# What a minibinder needs to hold the bL9c helix

The target here is the large ribosomal subunit protein bL9c from Porphyridiaceae, possibly just one domain of it. The binder is an 87-residue minibinder. Both the structures and the changes in binding described below were computed, not measured at the bench.

Target sequence: MVKKMIEVLLRQDIKKLGKSGEVKTVAFGYARNYLIPFNYACKVTPNILHRIKKELEESKKQLLKIREGQLNLKQSIESIGKVTIRKKVGQNNLIFGSVNDRDIVNSIKSNLGETIDRKSIIIPEIKELGSYEIEIILNTDIVAKLQLQVIPE

Starting binder: PWKYLLELAEQLRNNAKMLLKYIEAKGYEEEEEELEKLIEAIERFYEFVKEQKKTSDDDEDPEEEVDNFLDLAEEYLDILKRVLRKQ

In silico complex, binder last:
């Protein structure tokens, strides 16, 4: 014989049940059909919902703190302004080899002491000496822009 | 109460969307797909609770809906922990 039970907070003194302000476990039908509709009691928010609320609040704080760090990193990267890479040159200002994201990671590490993810770096196709703009994607809406100067060895 | 559950569902929805932006930027493809499916479920749950709040008595107990919310929230928190551990 299974009877569904629920916790309720008494809104007033009720004979044979309890006093106002007490939490009682009662049959579900008694609460739903009598106590709650007549405003003699109300349902109790489970402790687990309060725990989850706190965890969601902490989750939000963690994500906002990460975002703040990403904005600060963007400012630091952009304060470098320009990064210089030396490459061997052939005819017509064409360079030998390629500019890769590892060169950018190493340069930022040298300037700021920060290690950035190679996957976040967007480098245009570079075949000649010159100045290029590279982008470092830190978040969907946070992109650091940095000038890359390619000069002869 | 339905109002409280709606507030929590909204918080969960907003947190999940913020996490998705971070995951997309990092290129975590498996977690991205997993979270996108979860966000769809969260959106449907949020709209359902919003509609129930309009038509339901404040004294009605949303027991089944609370259980559904807890499942969604725990899944979100699991994804969050896995993603942050990769840092």
């Amino acid at each position: 014989m299974v009877k569904k039970m629920i916790e309720v907070l008494l809104r007033q003194d009720i004979k044979k049940l309890g006093k106002s302000g007490e939490v009682k476990t009662v049959a579900f039908g008694y609460a739903r059909n009598y106590l709650i509709p007549f405003n003699y009691a109300c349902k109790v928010t489970p402790n687990i919902l309060h725990r989850i609320k706190k965890e969601l609040e902490e989750s939000k704080k963690q994500l906002l703190k990460i975002r703040e760090g990403q904005l600060n990193l963007k400012q630091s990267i952009e304060s470098i302004g320009k990064v210089t890479i030396r490459k061997k040159v052939g005819q017509n200002n064409l360079i030998f080899g390629s500019v890769n994201d590892r060169d950018i990671v190493n340069s930022i590490k040298s300037n700021l002491g920060e290690t950035i993810d190679r996957k976040s770096i967007i480098i245009p196709e570079i075949k000649e000496l010159g100045s290029y703009e590279i982008e470092i994607i830190l978040n969907t809406d946070i992109v650091a822009k940095l000038q890359l100067q390619v000069i002869p060895e | 109460p339905w109002k409280y559950l709606l507030e929590l569902a909204e918080q969960l929805r907003n947190n999940a969307k913020m996490l998705l932006k971070y995951i997309e930027a990092k290129g975590y493809e498996e977690e991205e797909e997993e979270l996108e499916k979860l966000i769809e479920a969260i959106e449907r749950f949020y709209e359902f609770v919003k509609e129930q709040k309009k038509t339901s008595d404040d004294d009605e107990d949303p027991e089944e809906e609370v259980d559904n919310f807890l499942d969604l929230a725990e899944e979100y928190l699991d994804i969050l922990k896995r993603v942050l551990r990769k840092q």

The starting design laid two of its helices, the first and the third, along a long target helix. From helix 1, binder residues Y4, L8, L12, M18, L19 and Y22 packed on a run of target residues from T45 to I66, while A25 reached N139. Helix 3 added V66, F69 and L70 near target I48, L49 and I52, then Y76, L77, L80 and L84 further along. N15 made a hydrogen bond to the target, and the loop residue D58 made one to K43 through its backbone. So the interface was mostly greasy, with a few polar contacts around it.

## N to I at position 15, L to V at position 70

Binder N15, mid-helix 1, used its side chain to hydrogen-bond the backbone of target L56 and also packed on K60. L70, on helix 3, packed on I48.

The mutant with both mutations was assessed against the target, and its predicted binding was stronger than the parent's. It became the new parent.

I15 gave up the hydrogen bond but packed on L56 and K60. V70 touched I48 and I52, and neighboring A73 also reached I52. More greasy contact along the target helix may explain the gain, though the two mutations weren't separated.

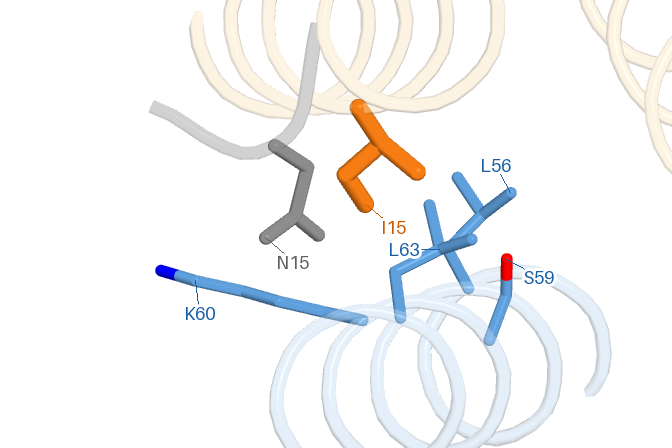
N to I at position 15 beside target L56, S59, K60 and L63, with the old side chain in gray, the new one in orange and the target's residues in blue. The close-ups each come from a single predicted structure, whose polar contacts are dashed; some don't hold up in repeat predictions, and the text doesn't count them.

## K to L at position 21, E to D at position 74, Y to L at position 76

K21 sat near the end of helix 1, packing on target T140 and hydrogen-bonding it through its backbone. On helix 3, E74 formed a salt bridge with target R51, and Y76 packed on L56 and S59 with a hydrogen bond to S59.

These mutations were expected to leave binding about as it was, so the parent stayed.

L21 kept both T140 contacts, as the hydrogen bond never depended on the side chain. D74 lost the salt bridge and L76 lost steady contact. New contacts from L80 to L63 and from K81 to E55 may have made up for that.

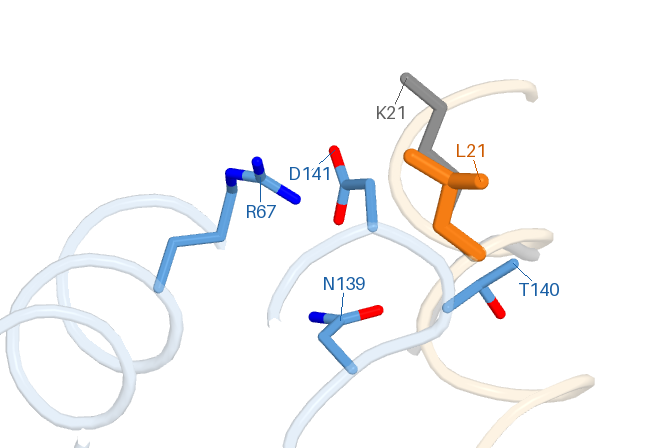
K to L at position 21 near target R67, N139, T140 and D141.

## E to K at position 74, L to A at position 77

E74 still paired with target R51 in the parent, and L77, also on helix 3, packed on target E55.

Carrying both mutations, the binder was predicted to be essentially unchanged in binding relative to the parent, which was kept.

Neither K74 nor A77 held a steady target contact, and Y76 and L80 each lost one too. Lysine would not be expected to pair with a positively charged arginine. The contacts don't explain why so much loss cost so little.

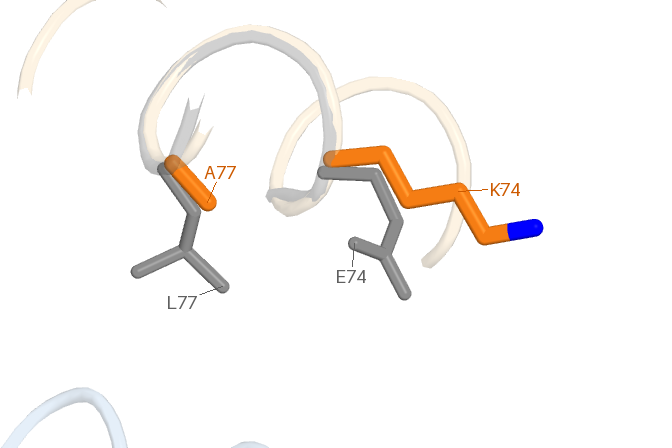
L to A at position 77 and E to K at position 74, with the old binder laid onto the new pose and no target residue close enough to be drawn.

## Y to F at position 4, L to Y at position 80

Y4, at the start of helix 1, packed on target T45, L49 and K53. L80, late in helix 3, packed on S59.

The double mutant's predicted binding was on par with the parent's, and nothing was carried forward.

F4 kept all three contacts and added H50, which suggests that the ring matters more here than the hydroxyl. Y80 spread over S59, Q62 and L63, yet the wider contact brought no predicted gain.

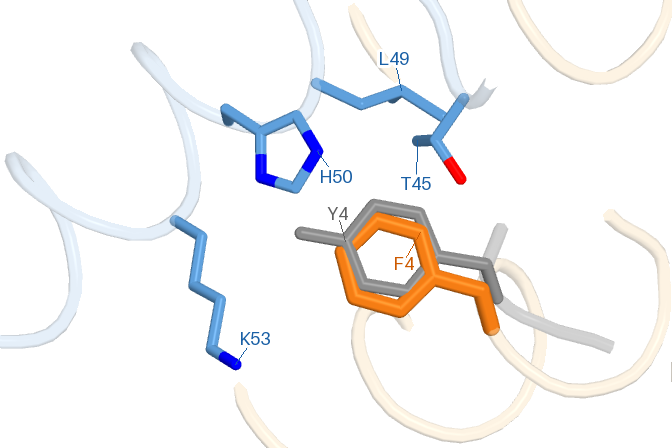
Y to F at position 4 with target T45, L49, H50 and K53.

## Y to F at position 4, D to E at position 59

The same mutation at Y4 came up again, this time with one at D59, a loop residue that packed on target F28.

The pair was expected to leave binding roughly where it was, and the parent stood.

F4 again covered T45, L49, H50 and K53. E59 moved from F28 to R32, swapping one peripheral contact for another, which fits the flat result.

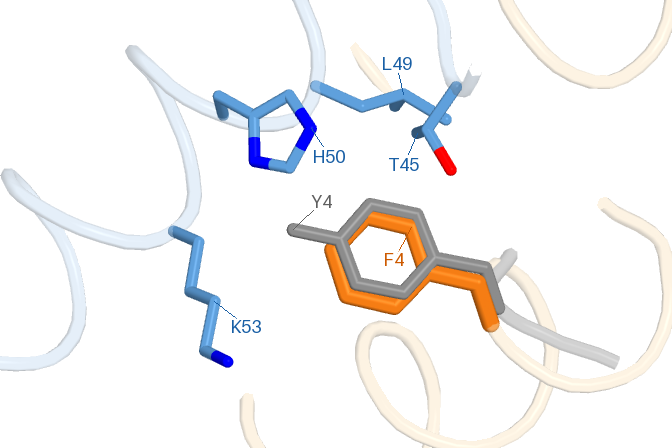
Y to F at position 4 against target T45, L49, H50 and K53, here paired with D to E at position 59.

## L to W at position 8, A to E at position 25, E to D at position 74

L8 packed on target L49 and K53 from helix 1. A25, near that helix's far end, packed on N139, and E74 held its salt bridge with R51.

With these three mutations the binder was predicted to be severely impaired in binding relative to the parent, so all three were dropped.

W8 kept L49 and K53, E25 touched L138 and N139, and D74 kept the salt bridge. The losses were elsewhere: Y4 came off L49, and K21 lost both its contacts with T140. A bulky tryptophan and a new charge could each have disturbed their neighbors, but the mutant can't say which did.

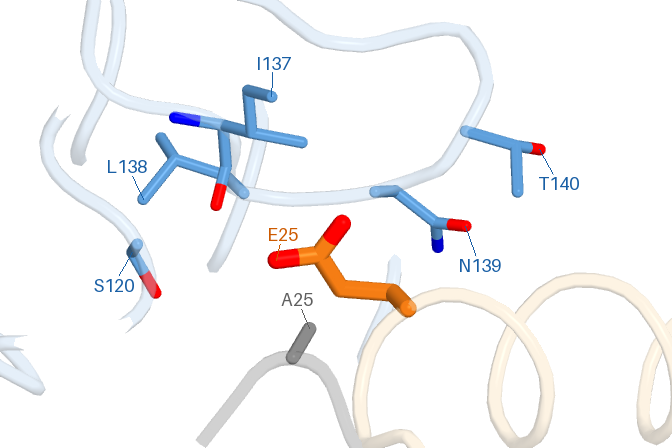
A to E at position 25 among target S120, I137, L138, N139 and T140.

## L to K at position 12, V to N at position 70, E to D at position 74

L12 packed on target L56 from the middle of helix 1. V70 packed on I48 and I52, and E74 paired with R51.

This mutant's predicted binding was far weaker than the parent's, and the parent was retained.

The model couldn't settle on a believable complex, so there are no new contacts to read. Two greasy residues facing a greasy part of the target had become polar, one of them charged, which is a likely reason.

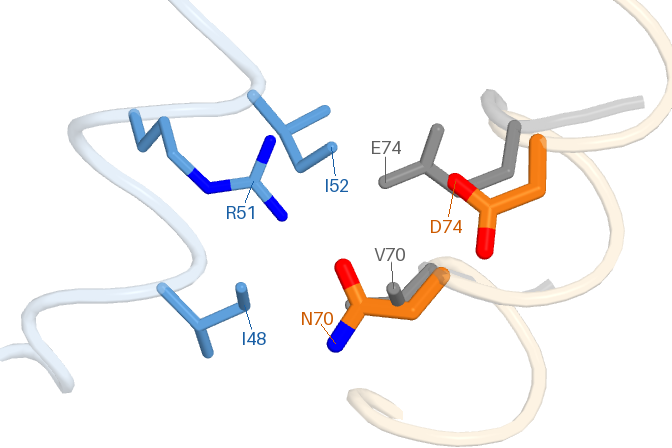
V to N at position 70 and E to D at position 74 near target I48, R51 and I52, with the mutant laid onto the earlier design's pose.

## D to E at position 59, V to Y at position 66

D59 packed on target F28 from the loop. V66, early in helix 3, packed on L49.

The two mutations were expected to weaken binding, and the parent was left as it was.

Y66 still packed on L49, but Y4 lost that residue while gaining a hydrogen bond to K53, and F69 and A73 both came off I52. E59 had no steady contact. The larger ring at 66 probably crowded its neighbors.

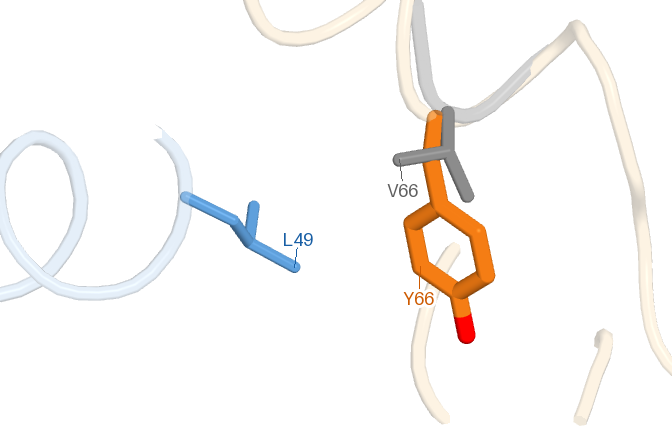
V to Y at position 66 near target L49, with the old binder laid onto the new pose.

## M to L at position 18, V to W at position 66, Y to Q at position 76

M18 packed on target L63 and L64 from helix 1, and V66 packed on L49. Y76 covered L56 and S59 and hydrogen-bonded S59.

Carrying all three, the binder was predicted to be impaired in binding compared with the parent, which remained in place.

L18 kept both its contacts and W66 kept L49, but Q76 had only a marginal touch on L56. The whole pose moved, with Y4 leaving L49 and A73 leaving I52. New salt bridges from K21 to D141 and K81 to E55 evidently didn't compensate. Bulk at 66 and the lost aromatic ring at 76 are both plausible causes.

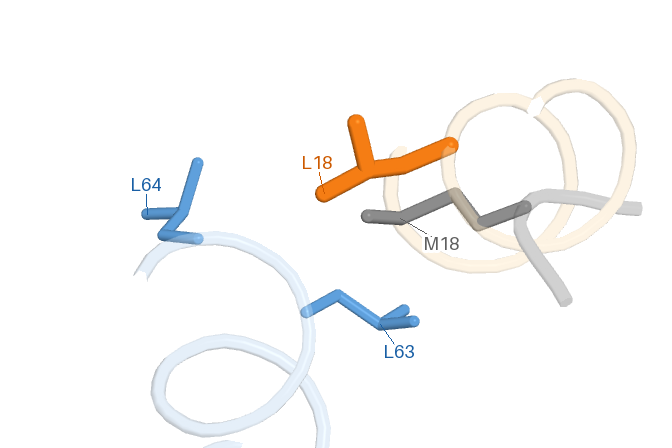
M to L at position 18 with target L63 and L64.

## K to L at position 21, A to L at position 73

K21 had its backbone hydrogen bond to, and packing on, target T140. A73, facing the target from helix 3, packed on I52.

The double mutant was assessed as a predicted match for the parent in binding, and the parent carried on.

L21 again kept both contacts with T140, and L73 kept I52. L8 gained I52 and L56, and V66 gained I48, while F69 lost L49, E74 lost R51 and Y76 lost L56. Those gains and losses may have roughly cancelled.

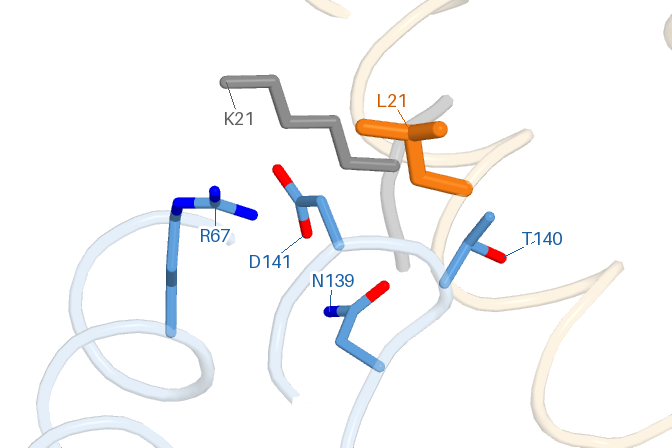
K to L at position 21 by target R67, N139, T140 and D141, here paired with A to L at position 73.

## E to K at position 24, D to E at position 59, L to M at position 84

E24 was only marginally near target T140. D59 packed on F28, and L84, close to the end of helix 3, lay at the edge of Q62 and I66.

Together they were expected to make little difference to binding, and the parent didn't change.

K24 stayed as marginal as E24 had been. E59 kept F28 and added a salt bridge with R32, and M84 packed properly on Q62 and I66. These contacts lie at the rim, which may be why they added so little.

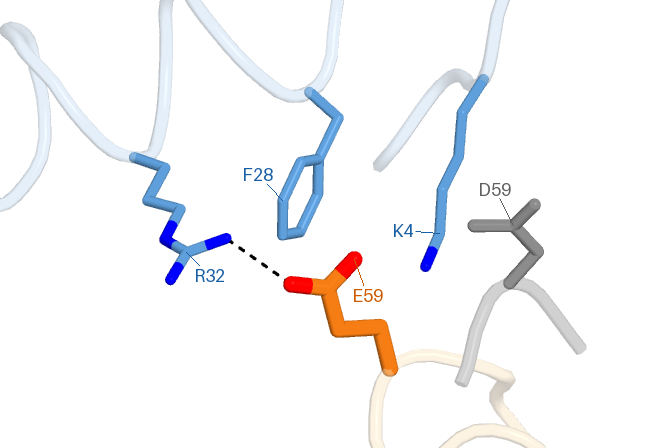
D to E at position 59 near target K4, F28 and R32, with the old binder laid onto the new pose.

## Q to L at position 11, G to Q at position 27, K to R at position 81

Q11 on helix 1 had slight contact with target K53. G27, in the loop after that helix, and K81, late in helix 3, had no steady target contact.

With these three mutations, the binder was predicted to be improved in binding relative to the parent, and it took over as the new parent.

L11 packed on L56 and E57, the side chain of Q27 hydrogen-bonded the backbone of K119, and R81 formed a salt bridge with E55. A73 also picked up L56. Three idle positions had found work, which probably accounts for the gain, though their shares can't be separated.

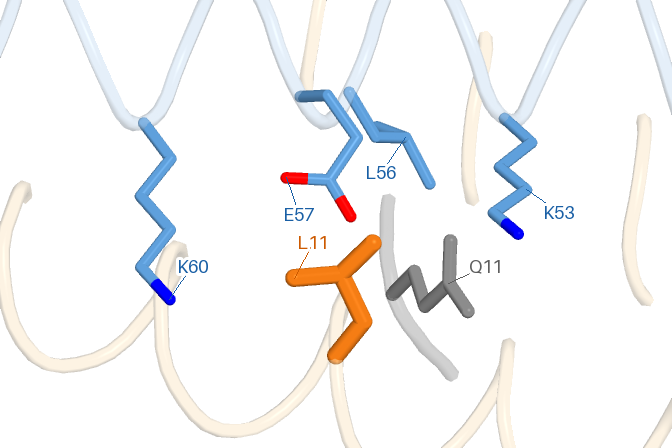
Q to L at position 11 with target K53, L56, E57 and K60.

## L to Y at position 12, E to Q at position 63, Y to R at position 76

L12 packed on target L56. The binder's E63, on helix 3, had no steady contact, and Y76 packed on L56 and S59 with its hydrogen bond to S59.

This mutant's predicted binding was far weaker than the parent's, so its mutations were set aside.

Y12 still packed on L56, and Q63 had a faint contact with K43. R76 lost its hold entirely, A73 came off L56 and L80 came off S59, although L84 gained S59, Q62 and L63. Swapping an aromatic for a charged side chain at 76 may have hurt, as may the extra bulk at 12.

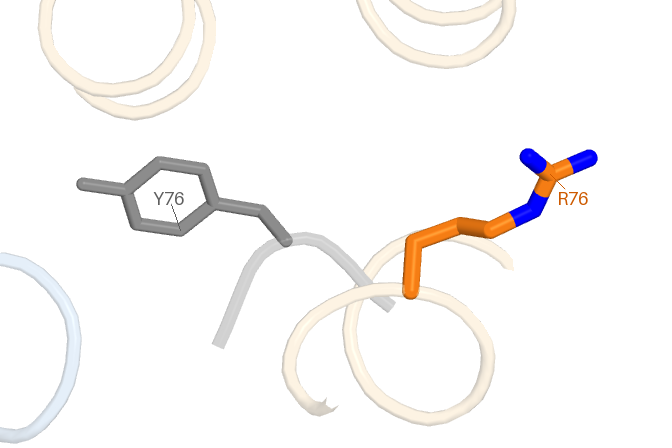
Y to R at position 76, with the old binder laid onto the new pose and no target residue close enough to be drawn.

## E to R at position 75, L to F at position 80

E75, on helix 3, had no steady target contact, while L80 packed on S59.

The two mutations were expected to leave binding nearly as it was, and the parent held.

R75 found no partner either. F80 reached S59, Q62 and L63, just as tyrosine had, again with no predicted benefit. Position 80 seems to accept a larger ring without needing one.

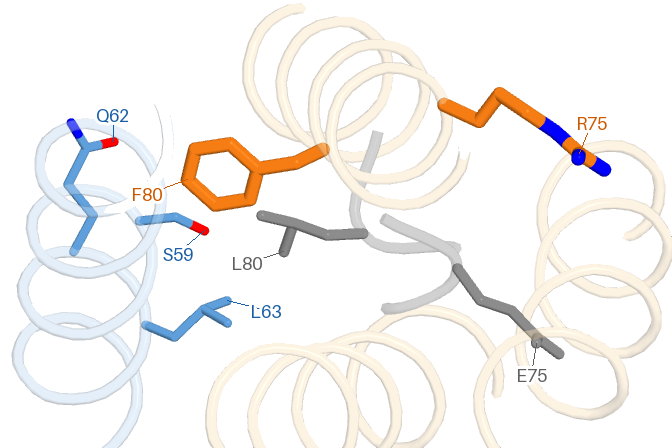
L to F at position 80 and E to R at position 75 near target S59, Q62 and L63.

## K to A at position 53, L to M at position 84

This K53 is the binder's own, on helix 2, and it had no steady target contact. L84 lay loosely against target Q62 and I66.

Carrying both, the binder was predicted to be about unchanged in binding relative to the parent, which stayed.

A53 was as uninvolved as the lysine before it. M84 again packed on Q62 and I66, so firmer contact at this edge once more made no visible difference.

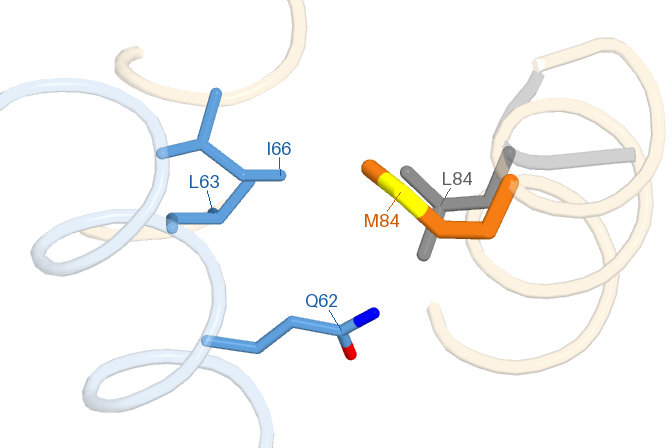
L to M at position 84 with target Q62, L63 and I66.

## D to P at position 61, L to F at position 80

D61, in the loop before helix 3, formed a salt bridge with target K43. L80 packed on S59.

The double mutant's predicted binding was level with the parent's, and neither mutation was kept.

P61 can't carry a charge, and the salt bridge disappeared. F80 again covered S59, Q62 and L63. Either the salt bridge contributed little or the phenylalanine made up for it.

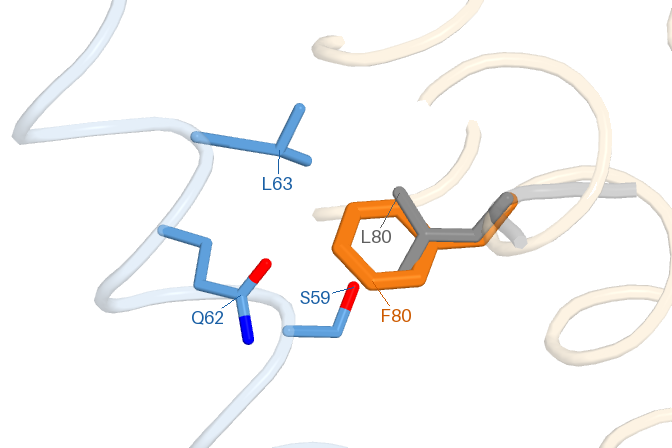
L to F at position 80 against target S59, Q62 and L63, here paired with D to P at position 61.

## Y to L at position 4, I to M at position 15, L to G at position 19

Y4 packed on target T45, L49 and K53. I15 packed on L56 and K60, and L19 on L63, all from helix 1.

The three mutations were expected to weaken binding severely, and the parent was kept.

L4 had little more than a brush with L49, and G19 barely met L63. M15 packed on S59 and K60 but no longer on L56. K21, A73 and Y76 each lost a contact too, while Y22 gained L63. The lost ring at 4 and the missing side chain at 19 both probably mattered.

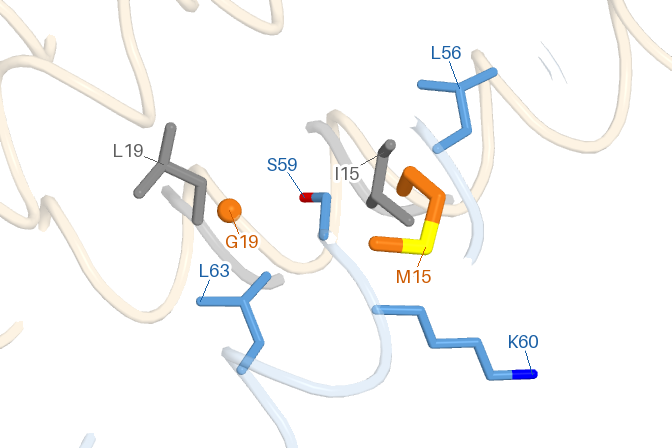
I to M at position 15 and L to G at position 19 with target L56, S59, K60 and L63.

## L to R at position 12, A to G at position 73

L12 packed on target L56, and A73 packed on I52 and L56 from the opposite helix.

Carrying both mutations, the binder was predicted to be greatly impaired in binding relative to the parent, which stood.

R12 still touched L56, but G73 touched nothing steadily. L11 lost E57, K21 lost its backbone hydrogen bond to T140, and F69 lost L49. A charge placed against a greasy patch is the likeliest problem, with the loss of A73's small side chain perhaps adding to it.

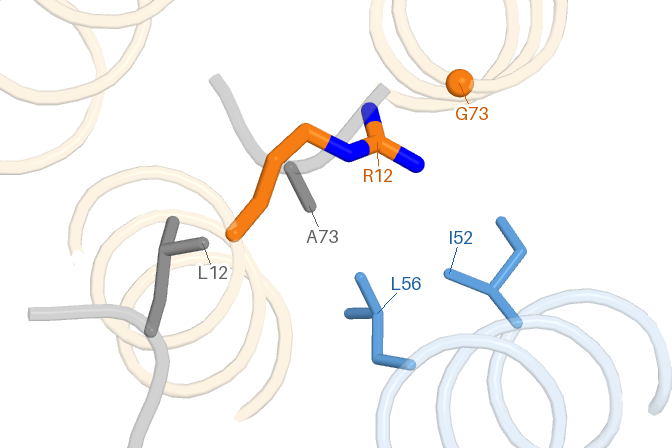
L to R at position 12 and A to G at position 73 with target I52 and L56.

## A to G at position 25, F to A at position 69, L to N at position 84

A25 packed on target N139, F69 on L49 and I52, and L84 sat loosely by Q62 and I66.

This triple mutant was assessed as a weaker predicted binder than the parent, and its mutations were not adopted.

G25 and A69 had no steady contact, while N84 hydrogen-bonded Q62. L8 traded L49 for L56, and E74 lost R51. New contacts from P1 to K43 and E7 to K53 didn't offset this. Losing the large ring at 69 is a plausible main cause, but it wasn't tested alone.

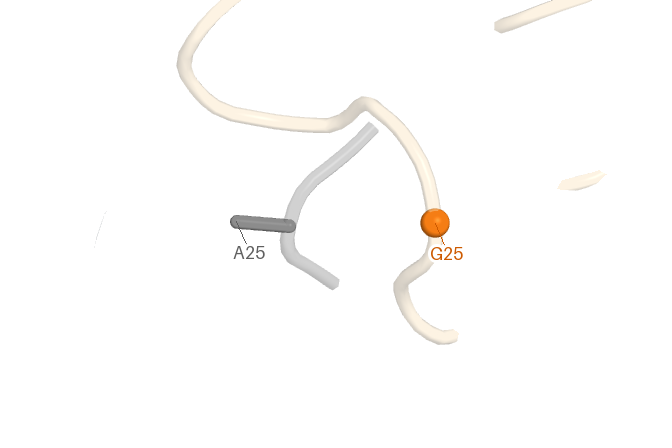
A to G at position 25, with the old binder laid onto the new pose and no target residue close enough to be drawn.

## The best design overall

The overall best was the mutant that brought in L11, Q27 and R81, on top of the earlier I15 and V70. It was predicted to bind better than the starting design.

Final binder: PWKYLLELAELLRNIAKMLLKYIEAKQYEEEEEELEKLIEAIERFYEFVKEQKKTSDDDEDPEEEVDNFVDLAEEYLDILRRVLRKQ

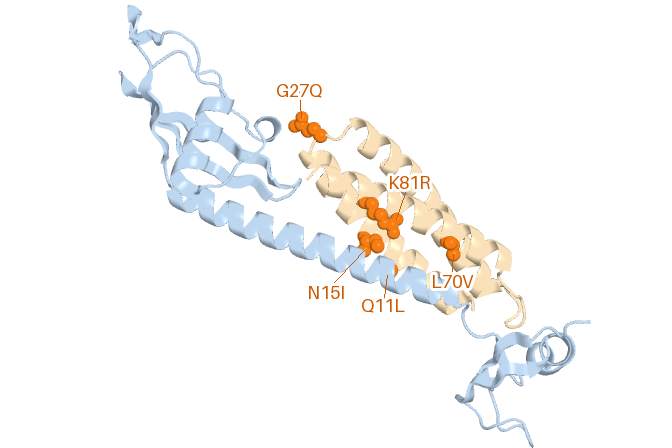
The whole final complex, with the target in pale blue, the binder in pale orange and the side chains that differ from the start as orange spheres.

## What this target wants from a binder

The predictions favor two binder helices packed along the target helix, over its greasy stripe of I48, L49, I52, L56 and L63. The center of the binder's helix 1 should be greasy. Leucine at 12 looks important: lysine, tyrosine and arginine there all came with large predicted losses, though always alongside other mutations. Isoleucine at 15 and leucine at 11 belonged to the improved designs, and leucine at 19 is worth keeping.

Position 4 wants an aromatic ring. Phenylalanine served as well as tyrosine, while leucine appeared in a much weaker mutant. On helix 3, keep 66 small, since tyrosine and tryptophan there both came with losses. Keep valine at 70 and phenylalanine at 69. Alanine or leucine suits 73, but glycine is a risk. Tyrosine at 76 is the safe choice: leucine was tolerated, whereas glutamine and arginine arrived in weaker mutants.

Polar groups seem to pay best around the rim, as with glutamine at 27 reaching the backbone of K119 and arginine at 81 facing E55. Not every such contact counts, since the salt bridges from 61 and 74 could each be lost in mutants with no clear predicted cost. Positions 21, 59 and 80 were forgiving, and so was 84 when it became methionine.

Above all, avoid putting charge against the greasy stripe, bulk where the helices sit close, or glycine where a side chain is already packing.